A Minibinder Against the Calx-beta Domain of Extracellular Matrix Protein 3

The starting design is an 80-residue minibinder that lays its fifth strand alongside a strand of the target, the Calx-beta domain of extracellular matrix protein 3 from Lytechinus variegatus. All structures and changes in binding described here are computed, not measured.

Target sequence: TVVTVHDVGDAPIIKFPETKFSIDEPTDLDSVVTVSIPVIRMGDNTQTSIVRVFTKDGSARSGIDYNPLSQVLEFGFNVTERVVEIEILPDEDRNEMREAFTLHIT

Starting binder sequence: RPRARLLRREEAPNGAIHEFYELPDNIYANIVYRGGRIYSFVRFENKDGEGVLKIMPMPYNPEYTLDELLDDAYDEVLRQ

Predicted structure:
């Protein structure tokens, strides 16, 4: 099914989907939580597309609250989805603060 | 005030329940629990059009209800 997009055919769009983010099942409360984030390609799937996906600190700090990621993703012929995994580190202190970071596609 | 909508619910082989909620304003919450205990609660905000996903692990207190956690996930937008 063709979904109406801004530029049909020649210019693929690589984005985070609206849904389907997921958390891997942790073994206990003290373990790393792995978040699986799909990155999808829409539009022309017949060429190779290459993007970089990377984290940036917000109030959450890499190495303390999560492990940073900088990864090149290649979408080859007919590839429409890649998944990146981000590790959220356990917090030994009482975790009263809500801390956030961002994941970017460039 | 907008409410959460359950999009997916899955039971893993070990009995853990995975739920995925949609909130207004492109906010989502993914929750993993087993035996009434929440093991993980993560809020996502998809800034579609910018290629940016904001990720916020939410604190858990075993005395919180699911509704309270979802309200907190949405109320964080109001604090921004």
């Amino acid at each position: 099914t063709v979904v109406t997009v801004h530029d049909v055919g020649d210019a693929p769009i690589i984005k985070f989907p609206e849904t389907k983010f997921s958390i891997d099942e942790p073994t206990d409360l003290d373990s790393v939580v792995t978040v699986s984030i799909p990155v999808i390609r829409m539009g022309d799937n017949t060429q190779t597309s290459i993007v970089r996906v990377f984290t940036k600190d917000g109030s959450a700090r890499s190495g303390i609250d999560y492990n940073p990621l900088s990864q090149v993703l290649e979408f080859g012929f007919n590839v429409t989805e890649r998944v990146v995994e981000i590790e959220i580190l356990p917090d030994e202190d009482r975790n009263e603060m809500r801390e956030a970071f961002t994941l970017h596609i460039t | 005030r907008p409410r959460a909508r359950l999009l997916r619910r899955e039971e893993a082989p070990n009995g853990a329940i995975h739920e995925f909620y949609e909130l207004p304003d492109n906010i989502y919450a993914n929750i993993v629990y087993r035996g009434g205990r929440i093991y993980s609660f993560v809020r996502f905000e998809n800034k579609d059009g910018e290629g940016v996903l904001k990720i916020m692990p939410m604190p858990y207190n075993p005395e919180y209800t699911l509704d309270e956690l979802l309200d907190d996930a949405y109320d964080e937008v109001l604090r921004q």

Binder Gly51, Leu53 and Ile55 form backbone hydrogen bonds with target Ile105, Leu103 and Phe101. The binder's sheet covers target Phe21 and Ile23, while its helix offers Asp72 and Glu76 to target Arg98. Each candidate carries binder mutations and is compared with the reference, the best design so far, whose sequence changes only when a candidate improves on it.

The first candidate is Ala12His + Tyr39His + Ile55Leu. Ala12 has no steady contact, Tyr39 rests on target Pro26 and Leu29, and Ile55 on Phe101. The combination is predicted to weaken binding. Leu55 keeps its backbone bond and adds target Ile37, while His39 trades Leu29 for Glu25. Binder Tyr28 loses a hydrogen bond, but no single cause stands out.

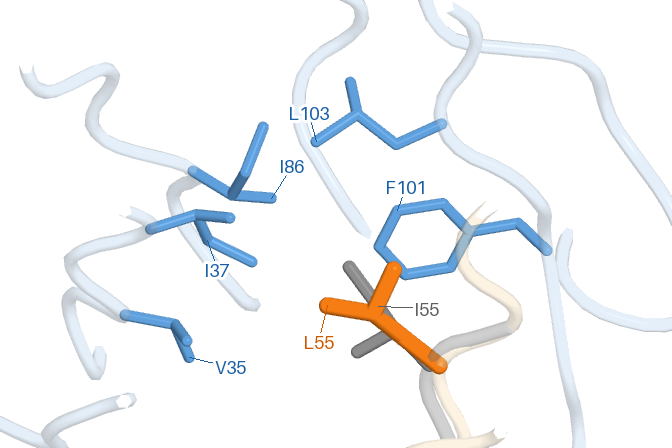
Ile55Leu near target Ile37 and Phe101, with the old side chain gray, the new one orange and target residues blue. The close-ups each come from a single predicted structure, whose polar contacts are dashed; the text goes by what most predictions agree on, which may be fewer bonds.

In Arg43Thr + Lys54Leu + Met56Ile, Arg43 starts without a partner, Lys54 lies on target Ala100 and Thr102, and Met56 on Arg98 and Ala100. Binding is predicted to strengthen, and this becomes the reference. Leu54 retains Thr102 and Ile56 retains both partners. Compact hydrophobic side chains may suit this strand better than flexible ones, and two positive charges are gone, though none of the mutations is isolated.

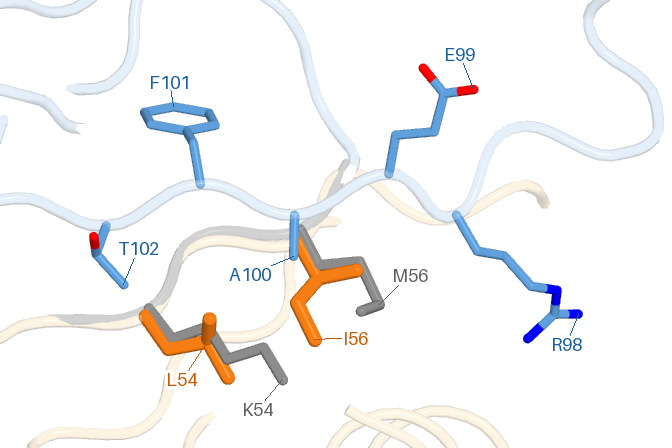
Met56Ile and Lys54Leu beside target Arg98, Ala100 and Thr102.

His18Tyr + Arg37Ile + Lys54's replacement changed again, Leu54Trp, alters a hydrogen bond to the backbone of target Ile23 and contacts with Leu29 and Thr102, respectively. The predicted result is much weaker binding. Tyr18 bonds to target Glu25 instead, Ile37 loses contact, and Trp54 covers Ala100 and Thr102. Binder Asn30 also releases the Ile23 backbone, so losing both bonds there may contribute.

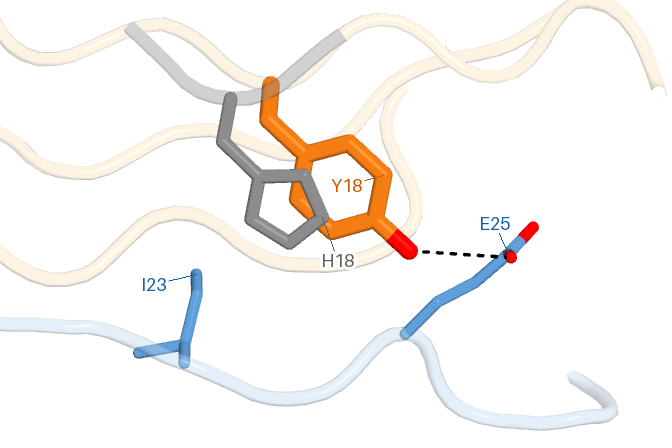
His18Tyr with target Ile23 and Glu25.

Next comes Asn30Gln + Phe41Val + Asp72Phe. Asn30 bonds to the backbone of target Ile23, Phe41 has no steady contact, and Asp72 forms a salt bridge with Arg98. These mutations are predicted to weaken binding sharply. The binder shifts, Gln30 only grazes target Thr19 and Phe21, and Phe72 lies across Arg98 to Ala100. The longer amide may miss its bond, or the smaller valine may support the sheet poorly.

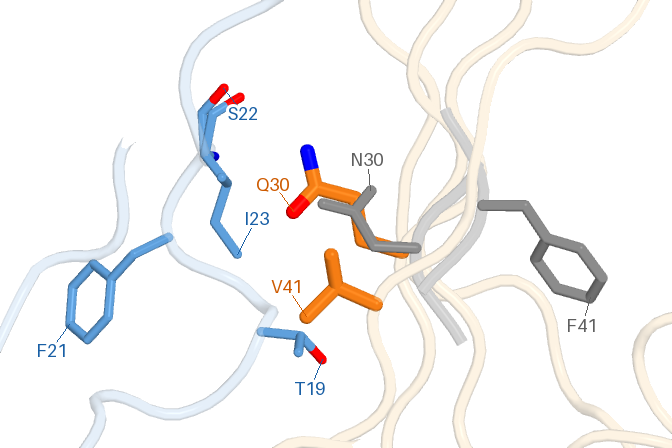
Asn30Gln and Phe41Val near target Thr19, Phe21 and Ile23, with the old binder laid onto the new pose.

Glu19Tyr + Gly51Lys changes a residue with no steady contact and a glycine that meets target Ile105 through its backbone. The pair is predicted to strengthen binding and is carried forward. Lys51 keeps that bond and packs against target Lys15 and Ile105, while Tyr19 finds no partner. The binder resettles, bringing Tyr39 onto target Ile88 and Phe41 onto Phe21 and Ile23. Replacing glycine may steady the strand as well as add surface.

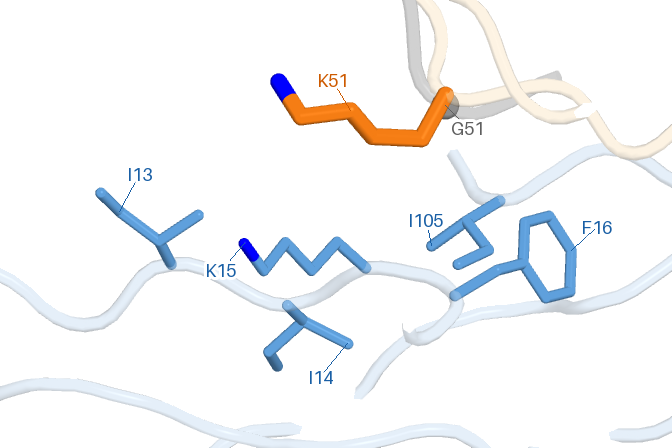
Gly51Lys beside target Lys15 and Ile105.

In Arg8Ala + Phe20Leu + Ile56Leu, the old residues brush target Thr19 and Lys20, rest on Thr19, and cover Arg98 and Ala100, respectively. Predicted binding is essentially unchanged. Ala8 loses contact, but both leucines preserve the earlier packing and Leu20 adds target Glu18, suggesting that either hydrophobic shape serves.

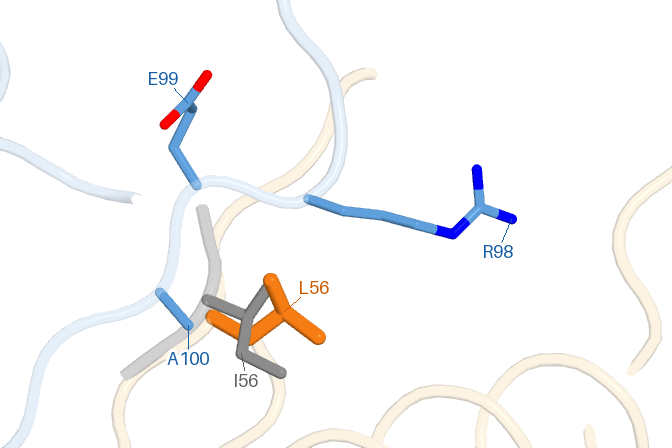
Ile56Leu against target Arg98 and Ala100.

Arg8Leu + Tyr28Leu + Val52Trp replaces the same arginine, a tyrosine on target Glu18, and a valine spanning Thr102 and His104. A large loss of binding is predicted. Leu28 still meets Glu18, but Trp52 touches only His104, and the neighbouring backbone bond to target Ile105 disappears. The indole may be too bulky for this site.

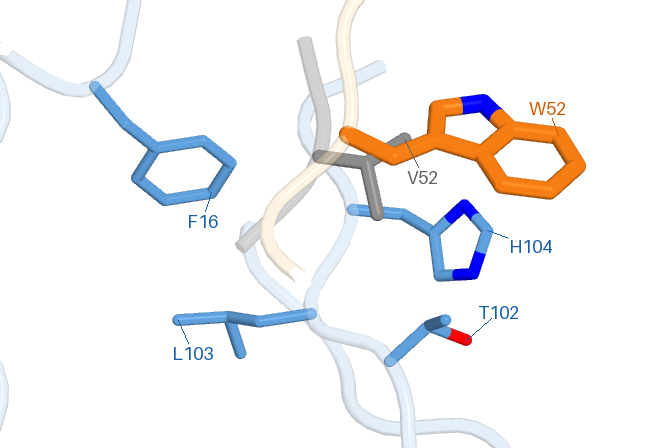
Val52Trp near target Thr102 and His104.

Ile56Leu + Asp72Leu changes two residues that lie against target Arg98, with Ile56 also on Ala100. Binding is predicted to stay level. Leu56 adds target Glu99, whereas Leu72 has no steady contact, so the acid at position 72 appears dispensable here.

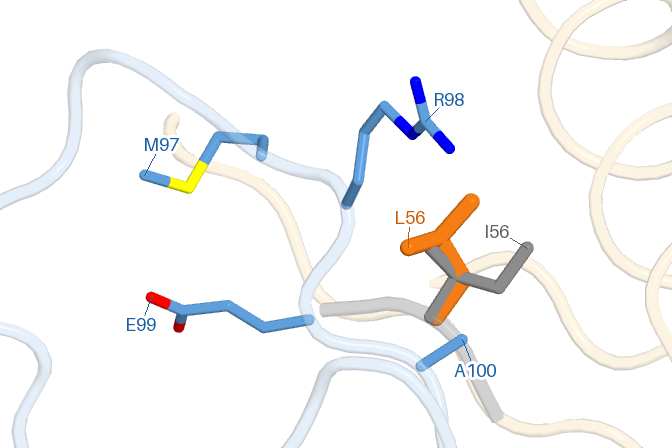
Ile56Leu along target Arg98, Glu99 and Ala100.

Of the residues changed in Ser40Ile + Lys51Glu + Leu78Glu, only Lys51 touches the target, at Lys15 and Ile105. The prediction shows no clear difference in binding. Glu51 keeps these contacts and adds a hydrogen bond to the backbone of target Phe16. Tolerance of the reversal suggests that charge matters little at position 51.

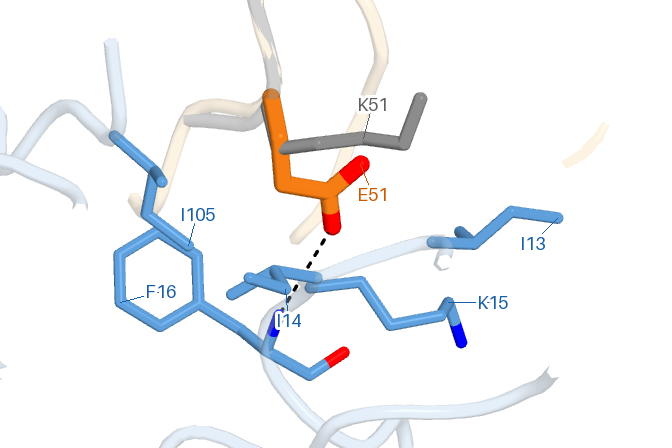
Lys51Glu with target Lys15, Phe16 and Ile105.

Tyr28Arg + Arg34His + Val52Ile alters contacts with target Glu18, Glu25, and the Thr102 and His104 pair, respectively. The candidate is predicted to bind about as well as the reference. Arg28 forms a salt bridge with Glu18 and His34 adds target Ile23, without net benefit. Ile52 holds both partners, probably because it shares valine's β-branched shape.

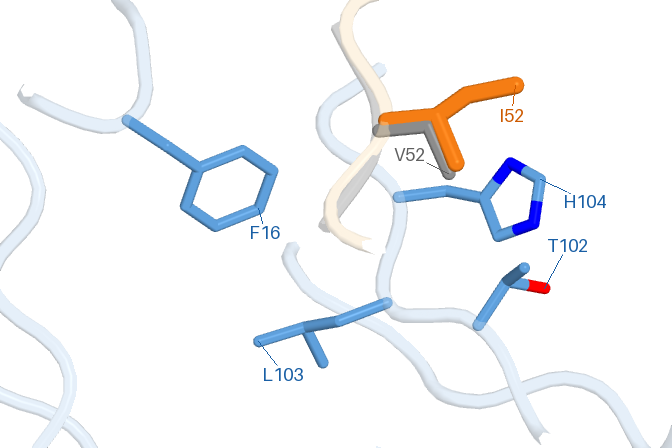
Val52Ile against target Thr102 and His104.

In Asn61Asp + Glu76Leu, Asn61 has no steady contact and Glu76 lies on target Ala100. Predicted binding holds steady. Asp61 finds no partner and Leu76 only skims Ala100, suggesting that this helix contact contributes little.

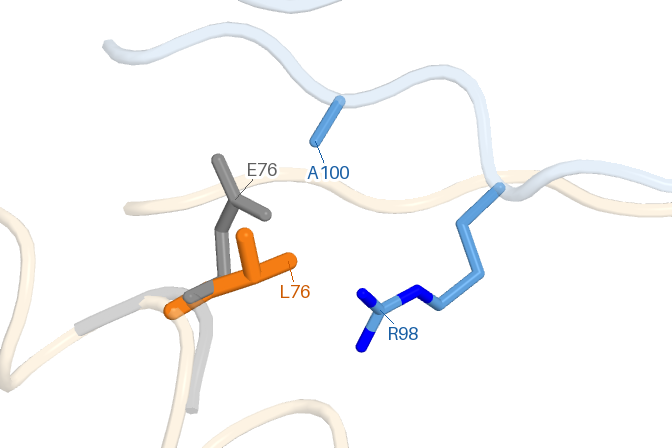
Glu76Leu near target Arg98 and Ala100.

Tyr28Phe + Asn30Asp + Glu76Asp replaces residues that rest on target Glu18, graze Phe21 and meet Ala100, respectively. No appreciable change in binding is predicted. Phe28 keeps its contact, Asp30 bonds to the Phe21 backbone, and Asp76 forms a salt bridge with target Arg98. Exposed polar pairs may gain little over contact with water.

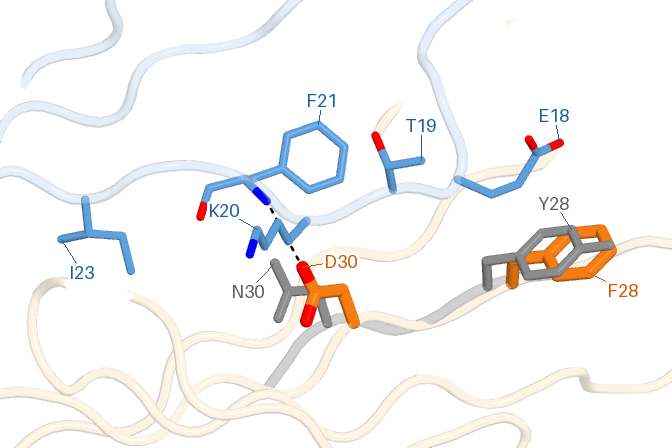
Asn30Asp and Tyr28Phe near target Glu18 and Phe21.

Lys51Pro + Thr65Asp + Glu76Asp revisits the lysine on target Lys15 and Ile105 and the glutamate on Ala100; Thr65 has no partner. Again the prediction leaves binding about the same. Pro51 packs on target Lys15, Phe16 and Ile105, but has no amide hydrogen, and the backbone bond is gone. So is the bond from binder Glu50 to target His104. Neither appears essential.

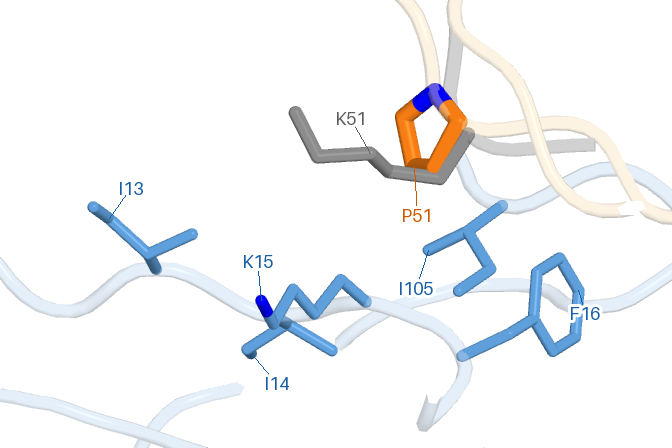
Lys51Pro beside target Lys15, Phe16 and Ile105.

In Phe20Ser + Leu53Ile + Ile55Thr, Phe20 rests on target Thr19, Leu53 reaches among Phe16, Phe21, Ile37 and Leu103, and Ile55 lies on Phe101. Binding is predicted to weaken greatly. Ser20 loses contact, and the strand slips: Ile53 only brushes target Ala100 to Thr102, Thr55 moves to Arg98, and both lose their backbone bonds. Branching at 53 and polarity at 55 plausibly spoil the hydrophobic fit that holds the strand in register.

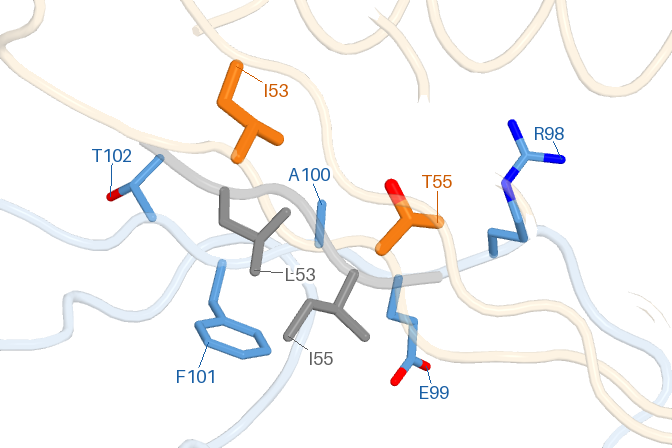
Leu53Ile and Ile55Thr along target Arg98 to Thr102, with the old binder laid onto the new pose.

Asn14Gln + Val52Lys + Gln80Phe changes the valine on target Thr102 and His104, along with residues that graze Glu25 and Thr102. This candidate is predicted to weaken binding substantially. Phe80 settles on Thr102, but Lys52, like tryptophan before it, keeps only His104. A long, charged chain probably cannot reproduce valine's close fit.

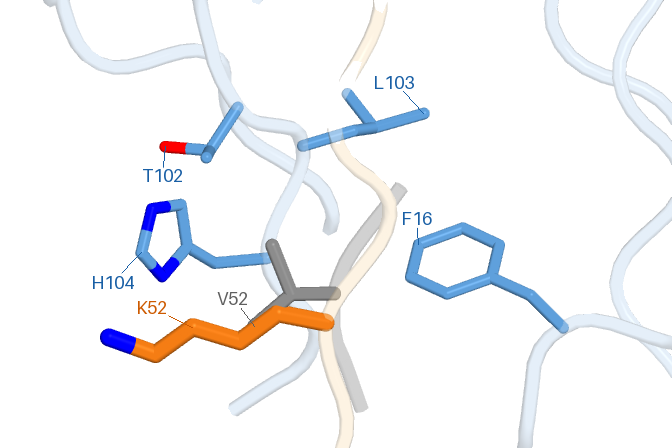
Val52Lys near target Thr102 and His104.

Phe20Trp + Arg37Leu + Val52Gln replaces that valine, the phenylalanine on target Thr19, and an arginine bonded to the backbone of Leu89. Predicted binding falls steeply. Trp20 keeps its contact, Leu37 loses its bond, and Gln52 bonds to His104 but leaves Thr102. The Ile105 backbone bond is lost too, but Pro51 tolerated that, so packing at position 52 is the likelier common cause, although other mutations always accompany it.

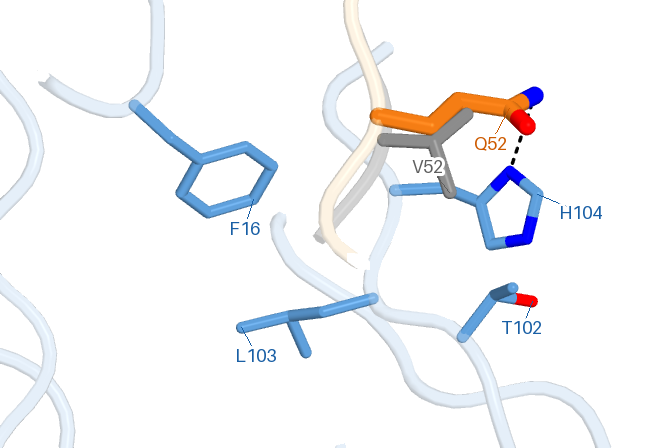
Val52Gln with target Thr102 and His104.

In Arg34Lys + Lys51Asn + Asp72Glu, the old residues lie on target Glu25, on Lys15 and Ile105, and on Arg98, respectively. The predicted effect on binding is negligible. Lys34 and Glu72 form salt bridges with their partners, and Asn51 exchanges Ile105 for target Phe16. Every replacement for glycine at 51 touches Lys15, which may matter more than its exact chemistry.

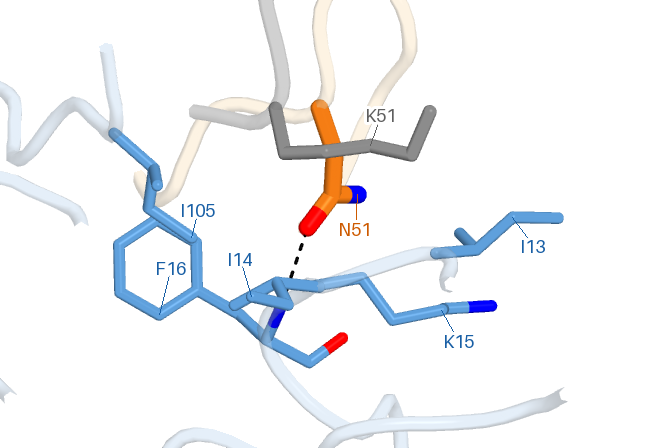
Lys51Asn near target Lys15, Phe16 and Ile105.

Arg8Gln + Arg34Leu + Pro57Phe changes residues that brush target Thr19 and Lys20, rest on Glu25 and touch Ile88, respectively. The set is predicted to strengthen binding and becomes the reference. Phe57 reaches target Ala60, Asp65, Ile88, Glu96, Glu99 and Phe101, and forms a backbone bond with Glu99. Leu34 adds target Ile23, and binder Arg37 gains a salt bridge with Glu96. Filling the space around Ile88 is the likeliest explanation, although Pro57Phe is not tested alone.

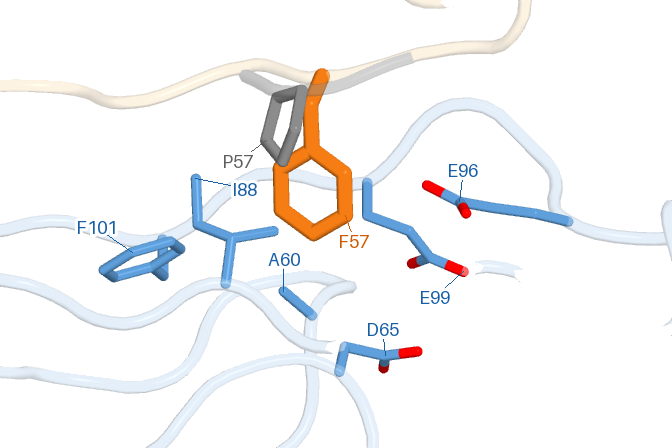
Pro57Phe among target Ala60, Asp65, Ile88, Glu96, Glu99 and Phe101.

This candidate is the best overall, with a confidently modelled interface and much stronger predicted binding than the start. It carries Arg8Gln + Glu19Tyr + Arg34Leu + Arg43Thr + Gly51Lys + Lys54Leu + Met56Ile + Pro57Phe.

Final binder sequence: RPRARLLQREEAPNGAIHYFYELPDNIYANIVYLGGRIYSFVTFENKDGEKVLLIIFMPYNPEYTLDELLDDAYDEVLRQ

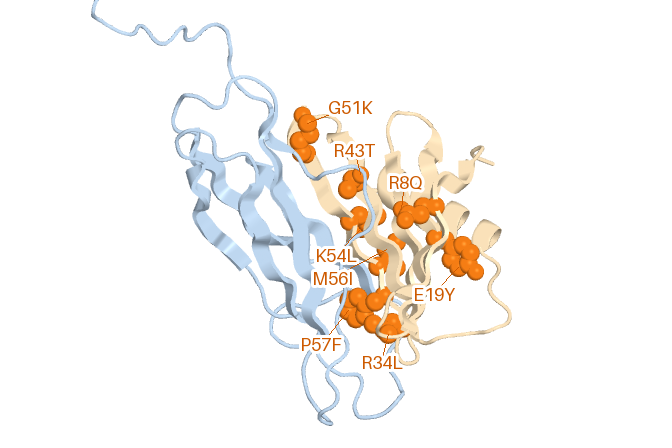
The final complex, with the target pale blue, the binder pale orange and side chains that differ from the start as orange spheres.

The predictions favor a binder strand paired with target Glu99 to Ile105 and anchored by hydrophobic side chains: leucine at 53 toward Phe16, Phe21, Ile37 and Leu103, isoleucine at 55 on Phe101, and phenylalanine at 57 beside Ile88. On the strand's other face, they favor valine or isoleucine at 52, leucine at 54, and isoleucine or leucine at 56. Position 51 accepts varied side chains that reach target Lys15, while binder Leu34, Tyr39 and Phe41 cover the patch around target Phe21 and Ile23. Extra peripheral salt bridges bring no clear predicted gain. The changes to avoid, each seen only alongside others, are bulky or long polar residues at 52, tryptophan at 54, removal of Arg37, and branching at 53 combined with polarity at 55.